The site on the sulfurtransferase complex subunit TusB, from Marinobacteraceae, posed a mixed chemical problem. A partly hydrophobic helix lay beside strands offering backbone hydrogen bonds, with charges of both signs nearby. An antibody Fv had to cover the greasy surface without burying polar groups unpaired.

Target sequence: MSCLHILNKAPGEPRFDACLSGLTHGDTLLLIENAVIAVVHNTTDWPEGVKLNVLLDDLEARGLKDAAVGKAWLSVDYPGFVTLTTESEKVVCW

Starting Fv: VH: QVQLVQSGAEVKKPGASVKVSCKASGYTFTYDYIHWVRQAPGQGLEWMGRIDLLTGNTKYAPRLQDRVTMTRDTSTSTVYMELSSLRSEDTAVYYCARYDVGYTSREPSTDYWGQGTTVTVSS VL: DVVMTQSPLSLPVTLGQPASISCKSSQSLLGFFGMTLLNWFQQRPGQSPRRLIYFASDRDSGVPDRFSGSGSGTDFTLKISRVEAEDVGVYYCMQSLKILQTFGQGTRLEIK

Co-folded model of the target and the binder:
């Protein structure tokens, strides 16, 4: 069963760690709002087999668009966000 | 630019299997799904299933799930669709496709389709 | 399975005139965030399909503005404001709300 995890908590917040613990192989993660800073915060050990996505608008709003270039994260616009919600069997917001 | 190039036409007898390849180029082979869609002569489009390029996980149309297998080889950026126990009604053009809506904000949203592979099943 | 039903199945049109194609789904295609997961594809003779419309009404990149989609819930329409010669082909609606995707039967557009 594939799950989309939508996370808006930054590293160090309790829900951030809870989300990471819930990620399993075949899941998709989308970072939104303040969570997008995790893209440049290299201390997180992301689970293998999870698609890593980040909302481009939220990167741009925080001046992080260039700092995310060449990372494993896929930048996604709003149409892409909607598409992600249809690709998994379940959606969980953190 | 993204391209999907499929293997060539196949002629098979009933009861045989066919394996069609779909080679992707022009993008990172990580987060996409590749869908397989077939079209019998003079008929409409039928969705067969999809494969998750990152994990290899598949979802198949229920009508085909006992005969279809999709795999990928990330080292060659190639996806395969194998259909077993072929019947005459499996005669069709088989397409691989990538749906890409709202992907990468700098690139226009568009879909990509392979050129199609004709599979003919005849005795 | 979500059943997609198109009408008409054959649509002869005079060049320069409008065309309209209906698609009905057996259940609502309304997804998260109020988005409607209905797509329209065009298949020109001898070619692979090409997406024209996603989210019921959004034109894909490079699609001329004479193509428009509308509708919600279970009833959808693809319109071509002025049919051109290159518009000949078969048009399919497809739902992508469910992982198991399904197409309509297709509508063949021909110039009469």
């Amino acid at each position: 069963m594939s799950c989309l995890h939508i996370l808006n908590k930054a590293p160090g917040e309790p829900r951030f760690d809870a989300c990471l613990s819930g990620l399993t192989h075949g899941d998709t993660l989308l970072l939104i709002e303040n969570a997008v800073i995790a893209v440049v915060h290299n201390t997180t050990d992301w689970p293998e087999g999870v698609k890593l996505n980040v909302l481009l608008d939220d990167l741009e709003a925080r001046g992080l668009k260039d700092a995310a270039v060449g990372k494993a994260w896929l930048s996604v616009d709003y149409p892409g966000f909607v598409t992600l919600t249809t690709e998994s069997e379940k959606v969980v917001c953190w | 630019q993204v391209q999907l190039v499929q293997s060539g036409a196949e002629v098979k007898k009933p009861g045989a299997s066919v394996k069609v390849s779909c080679k992707a180029s022009g993008y990172t082979f990580t987060y996409d799904y590749i869908h397989w869609v077939r079209q019998a002569p003079g008929q409409g489009l039928e969705w067969m299933g999809r494969i998750d390029l990152l994990t290899g996980n598949t979802k198949y149309a229920p009508r085909l799930q006992d005969r279809v297998t999709m795999t990928r080889d990330t080292s060659t950026s190639t996806v395969y669709m194998e259909l077993s126990s072929l019947r005459s009604e499996d005669t069709a053009v088989y397409y691989c496709a990538r749906y890409d809506v709202g992907y990468t904000s700098r690139e226009p949203s568009t879909d990509y389709w392979g050129q199609g592979t004709t599979v003919t099943v005849s005795s | 399975d979500v059943v997609m039903t198109q009408s008409p199945l054959s649509l002869p049109v005079t060049l320069g005139q409008p065309a309209s194609i209906s698609c009905k789904s057996s259940q609502s295609l309304l997804g998260f965030f109020g988005m409607t997961l209905l797509n329209w594809f065009q298949q020109r003779p001898g070619q692979s399909p090409r997406r024209l419309i996603y989210f019921a009404s959004d034109r894909d990149s490079g699609v001329p503005d004479r193509f428009s989609g509308s509708g919600s819930g279970t009833d959808f329409t693809l319109k071509i404001s002025r049919v051109e010669a290159e518009d000949v082909g078969v048009y399919y609606c497809m739902q992508s709300l469910k992982i198991l995707q399904t197409f309509g039967q297709g509508t063949r557009l021909e110039i009469k």

All structures and binding effects here were computed, not measured. H: and L: mark the binder's heavy and light chains, residues without a prefix belong to TusB, and numbering is sequential along each chain. The parent is the best design at the time of each trial.

## Trial 1: H:Y31N

With H:Y31N, predicted association was favored over the starting design. In CDR-H1, H:Tyr31 had hydrogen-bonded to Lys51 and to the backbone of Leu52 and Ala72. The smaller asparagine lost those bonds but still lay against Lys51 and Leu74. Meanwhile H:Tyr103 gained packing with Thr83 and Leu84, and H:Arg106 moved clear of the like-charged Lys65, so the benefit may have been indirect. This became the parent.

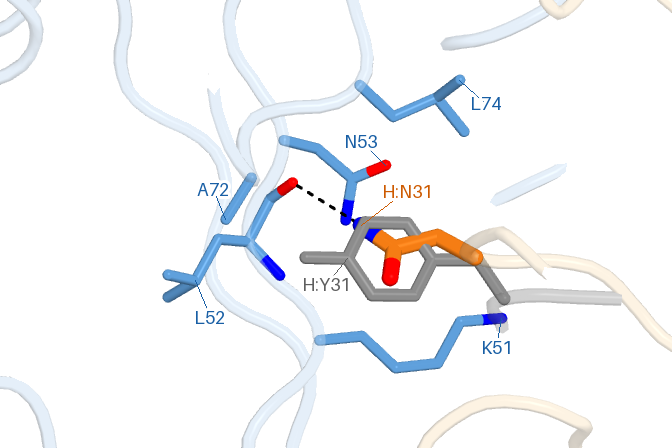
H:Y31N near Lys51, Leu52 and Leu74, with the old side chain gray, the new one orange and target residues blue. In every panel, a dashed line is a polar contact in that particular model; the text follows the consensus of the predictions, so the two can differ.

## Trial 2: H:N31Y/L:F32I

Modeling H:N31Y/L:F32I suggested impaired binding. The pair restored the tyrosine and removed the CDR-L1 ring that had rested on Thr85. The variant could not be placed reliably, so its contacts offered no explanation, and the parent stayed.

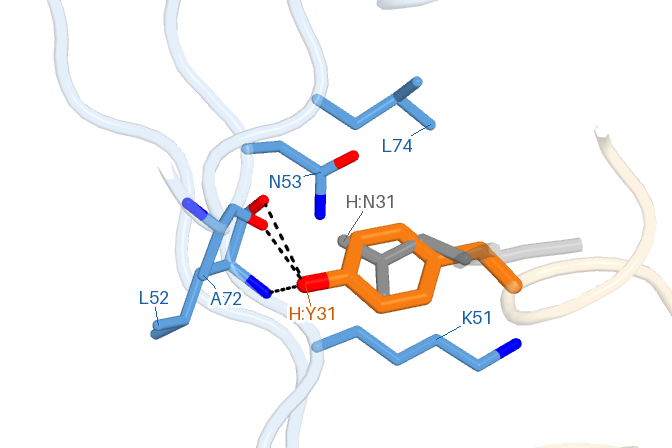
H:N31Y beside target Lys51, Leu52 and Leu74.

## Trial 3: H:S105I/L:F32H

Against the parent, H:S105I/L:F32H gave greatly diminished predicted binding. H:Ser105 in CDR-H3 had paired backbone to backbone with Ser75, while L:Phe32 covered Thr85. No dependable complex emerged. A branched isoleucine might have crowded the loop, or the more polar histidine might have packed poorly. Neither was kept.

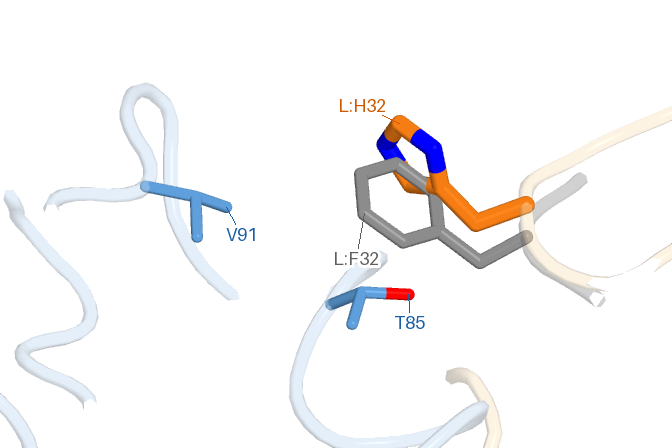
L:F32H overlaid on the parent's pose, near target Thr85 and Val91.

## Trial 4: H:T104P/L:F33T

On making H:T104P/L:F33T, computed binding deteriorated sharply. H:Thr104 had hydrogen-bonded to the Ser75 backbone, and L:Phe33 had nestled against Tyr78, Phe81 and Val82. The new geometry was uncertain, but either swap could have been costly: proline has no backbone NH, and threonine cannot cover what a phenyl ring does. Both were dropped.

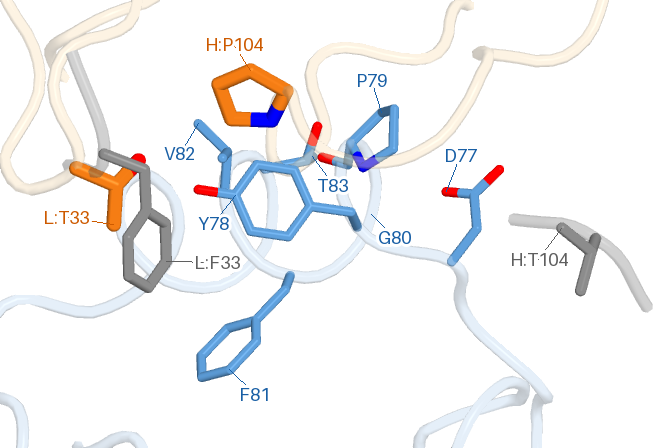
H:T104P/L:F33T overlaid on the parent's pose, along target Asp77 to Thr83.

## Trial 5: H:D100E/H:G102A

As for H:D100E/H:G102A, the Fv was predicted to bind about as well as before. Lengthening the CDR-H3 acid left a negative charge near Glu87. H:Ala102 lost the glycine's backbone bond to Asp77, but H:Tyr103 and H:Ser105 both picked up bonds to that residue, perhaps offsetting this and other losses at Thr83 and Ser75. The parent was retained.

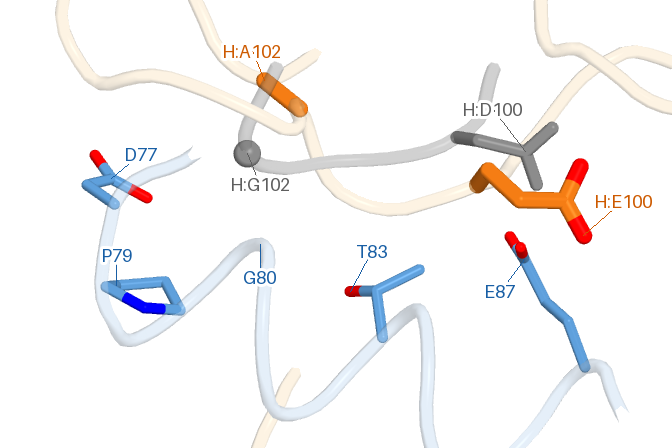
H:D100E/H:G102A with target Asp77, Gly80 and Glu87.

## Trial 6: H:T104S/L:F55K

Next came H:T104S/L:F55K, which hurt predicted binding badly. H:Thr104 had leaned on Leu56 and Asp77, and L:Phe55 in CDR-L2 on Pro79 and Val82. Serine removed a methyl group, while lysine brought charge to a nonpolar patch. The latter looked harsher chemically, but without a trustworthy structure that remained a guess. The pair was discarded.

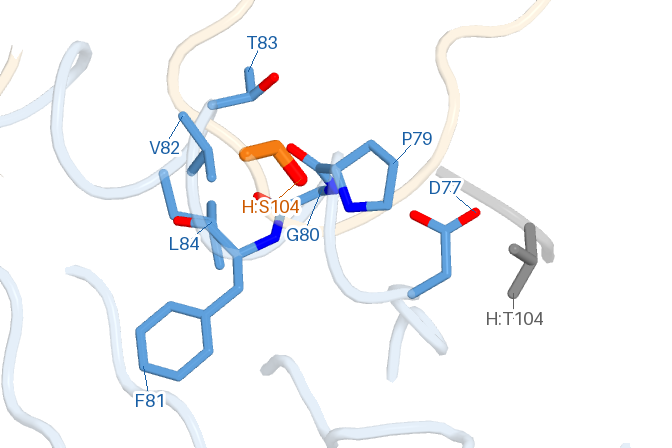
H:T104S overlaid on the parent's pose, near target Asp77, Gly80 and Thr83.

## Trial 7: H:G102K/H:Y103F

For the Fv carrying H:G102K/H:Y103F, modeled association was strongly disfavored. H:Gly102 had bonded to the Asp77 backbone, while H:Tyr103 lay among Leu74, Val76, Thr83 and Leu84 and hydrogen-bonded to Glu87. The variant found no clear binding mode. Lysine may have been too bulky, and phenylalanine lacked the hydroxyl to offer Glu87. The parent stood.

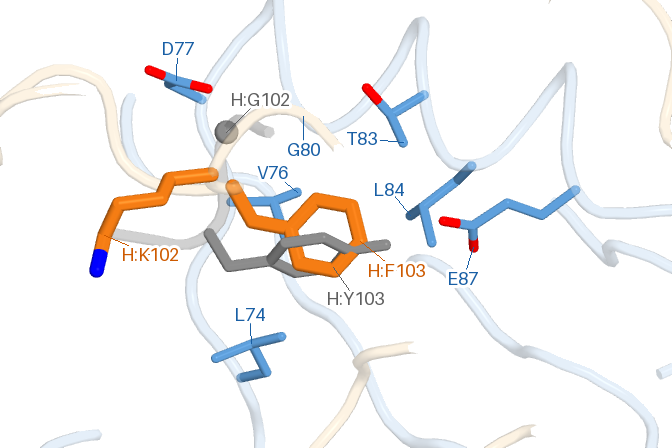
H:G102K/H:Y103F among target Leu74, Asp77, Leu84 and Glu87.

## Trial 8: H:L54F/H:G102P

In the model, H:L54F/H:G102P appeared to enhance binding. H:Leu54 in CDR-H2 had only grazed Lys51, whereas phenylalanine settled against Gly49 and Lys51. Nearby, H:Tyr33 gained a hydrogen bond to Lys51, and H:Thr55 engaged His25 and Gly26. Proline gave up the glycine's bond to Asp77 but may have stiffened CDR-H3. Broader packing and a more rigid loop were both plausible causes, and both swaps were carried forward.

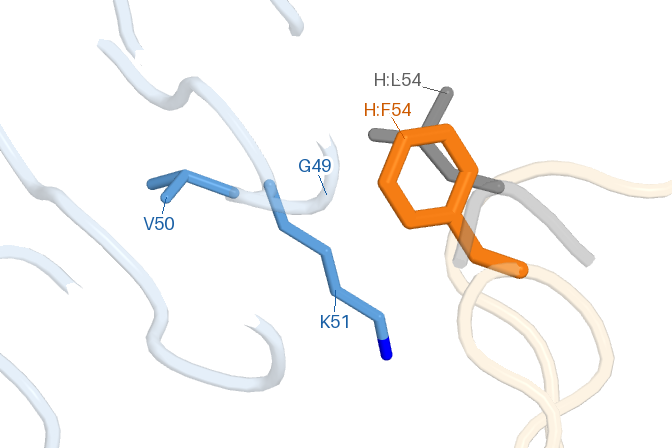
H:L54F beside target Gly49, Val50 and Lys51.

## Trial 9: H:N57T

With H:N57T, predicted binding held steady. Both small polar side chains merely brushed His25 and Gly26 from CDR-H2, so there was probably little to gain or lose. The parent kept its asparagine.

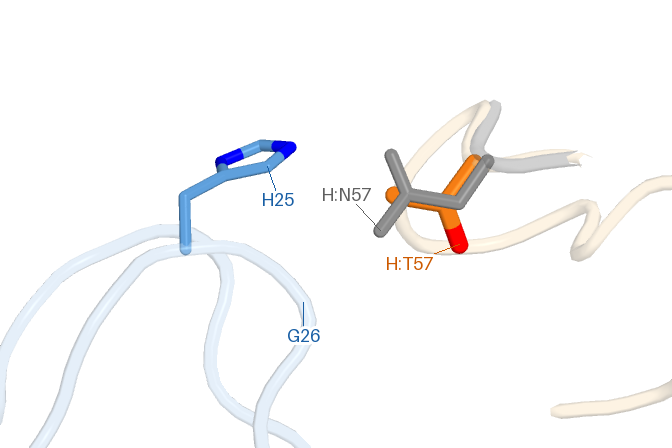
H:N57T near target His25 and Gly26.

## Trial 10: H:N31Y/H:T104N

As for H:N31Y/H:T104N, the Fv ended up binding better in the prediction. H:Tyr31 traded a hydrogen bond with Asn53 for packing there and bonds to Lys51 and the Leu52 backbone. H:Thr104 had only skimmed the target in this parent, whereas asparagine bonded to the Ser75 backbone and lay against Asp77. Since removing the tyrosine had helped in trial 1, either its value depended on context or the other swap supplied the gain. Both entered the parent.

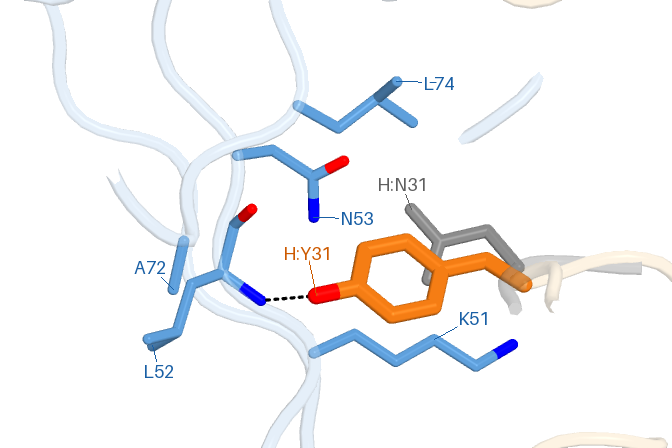
H:N31Y with target Lys51, Leu52, Asn53 and Leu74.

## Trial 11: H:R50K/L:F55W

Judged against the parent, H:R50K/L:F55W conferred much weaker computed binding. H:Arg50 in CDR-H2 had hydrogen-bonded to the Glu87 backbone, while the shorter lysine made no lasting contact. Tryptophan still covered Pro79 and Val82, but L:Leu37 left Val82, L:Ile99 left Glu87 and H:Tyr33 lost its bond to Lys51. A missing anchor or an oversized ring could have shifted the Fv. Neither swap was retained.

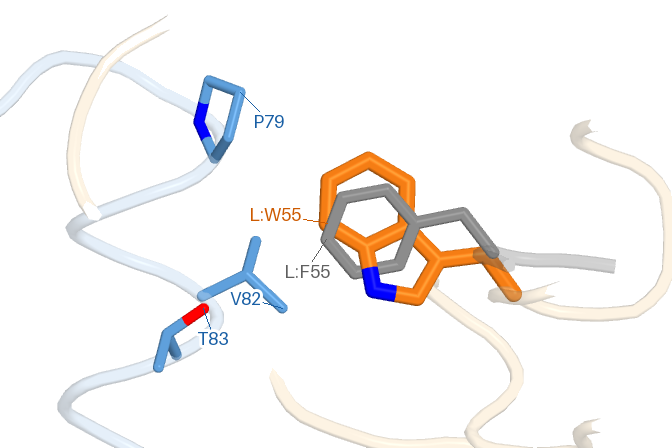
L:F55W beside target Pro79, Val82 and Thr83.

## Trial 12: L:F32Q/L:L97T

Then came L:F32Q/L:L97T, which severely hurt modeled binding. Glutamine scarcely reached Thr85, where the ring had packed, and threonine in CDR-L3 lost the leucine's faint touch on Thr86. H:Asn104 also let go of Ser75 and Asp77. Making this surface more polar probably suited the helix poorly, and the parent was unchanged.

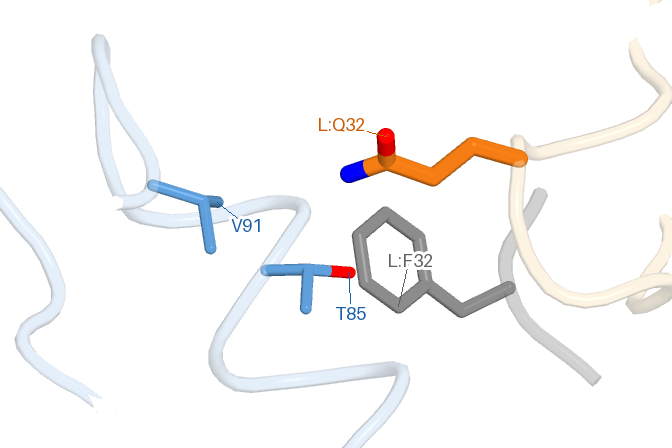
L:F32Q near target Thr85 and Val91.

## Trial 13: H:T55S/L:S96F

For H:T55S/L:S96F, computed association was favored over the parent. H:Ser55 exchanged the threonine's contact with Gly26 for packing and a backbone hydrogen bond at His25. L:Phe96 covered Thr86, which serine had hardly reached. H:Pro102 also bonded to Thr83 and H:Arg106 met Leu56, although H:Asn104 lost its contacts. The gains apparently outweighed the losses, and the pair was adopted.

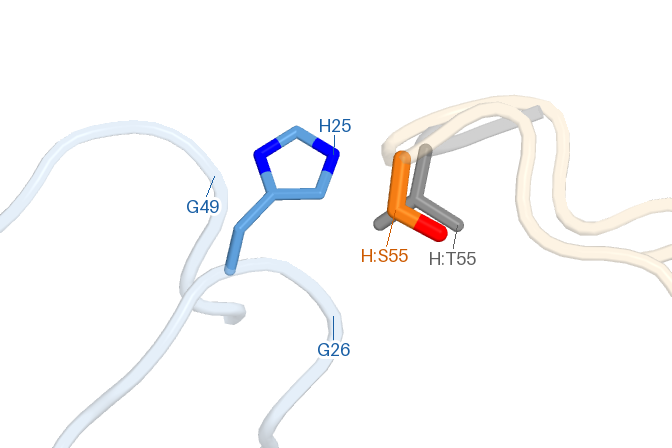
H:T55S beside target His25, Gly26 and Gly49.

## Trial 14: H:R50Y/H:S55Y

When modeled, H:R50Y/H:S55Y appeared to impair binding greatly. H:Tyr50 did not reproduce the arginine's bond to the Glu87 backbone. H:Tyr55 left His25 for Gly49 and Lys51, while H:Phe54 lost Gly49 and Val50, suggesting that the neighboring rings competed for one surface. Both swaps were rejected.

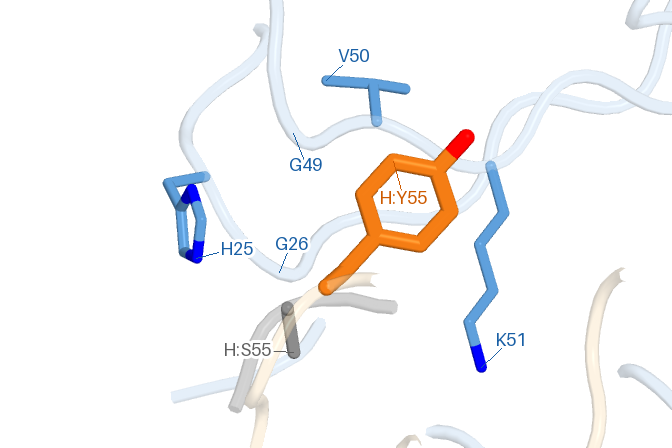
H:S55Y among target His25, Gly49, Val50 and Lys51.

## Trial 15: H:R106S/L:F55K

Relative to the parent, H:R106S/L:F55K gave diminished predicted binding. Serine removed the repulsion with Lys65, but also the arginine's salt bridge to Glu60 and its contact with Leu56. L:Lys55 only grazed Pro79 and lost Val82. Renewed contacts from H:Asn104 apparently could not compensate, so the parent stayed.

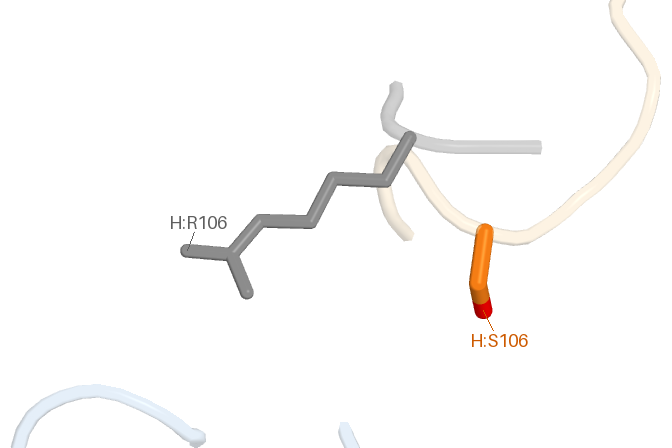
H:R106S with the parent overlaid on the new pose and no target residue near enough to draw.

## What the predictions favored

The best design came from trial 13, with far better predicted binding than the start and a confidently modeled interface. Its net changes were H:L54F/H:T55S/H:G102P/H:T104N/L:S96F.

Final Fv: VH: QVQLVQSGAEVKKPGASVKVSCKASGYTFTYDYIHWVRQAPGQGLEWMGRIDLFSGNTKYAPRLQDRVTMTRDTSTSTVYMELSSLRSEDTAVYYCARYDVPYNSREPSTDYWGQGTTVTVSS VL: DVVMTQSPLSLPVTLGQPASISCKSSQSLLGFFGMTLLNWFQQRPGQSPRRLIYFASDRDSGVPDRFSGSGSGTDFTLKISRVEAEDVGVYYCMQFLKILQTFGQGTRLEIK

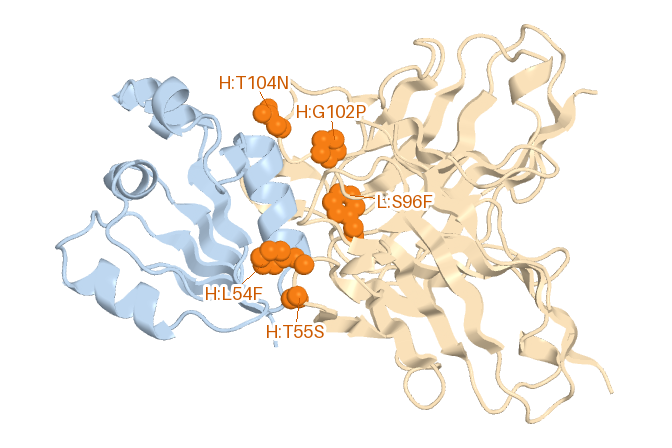
The final complex, with TusB pale blue, the Fv pale orange and side chains that differ from the start as orange spheres.

Along the helix from Tyr78 to Thr86, the predictions favored a hydrophobic, largely aromatic cover from L:Phe32, L:Phe33, L:Phe55 and L:Phe96. Around Lys51 they favored a ring at H:Phe54 beside a small H:Ser55, with H:Tyr33 and H:Asp52 as polar partners for the lysine. Either tyrosine or asparagine could serve at H:31.

In CDR-H3, the preferred arrangement had a compact residue at H:102, hydrogen bonds to Asp77 from H:Tyr103 and H:Ser105, and the H:Tyr103 side chain both packing and bonding to Glu87. Long basic side chains completed the interface, with H:Arg50 reaching the Glu87 backbone, H:Lys59 pairing with Glu89 and H:Arg106 with Glu60.

The predictions disfavored variants with polar replacements for the light-chain rings, bulk at H:55 or H:102, or loss of either arginine. Those swaps all came in pairs, so each warning about a single position remained an inference.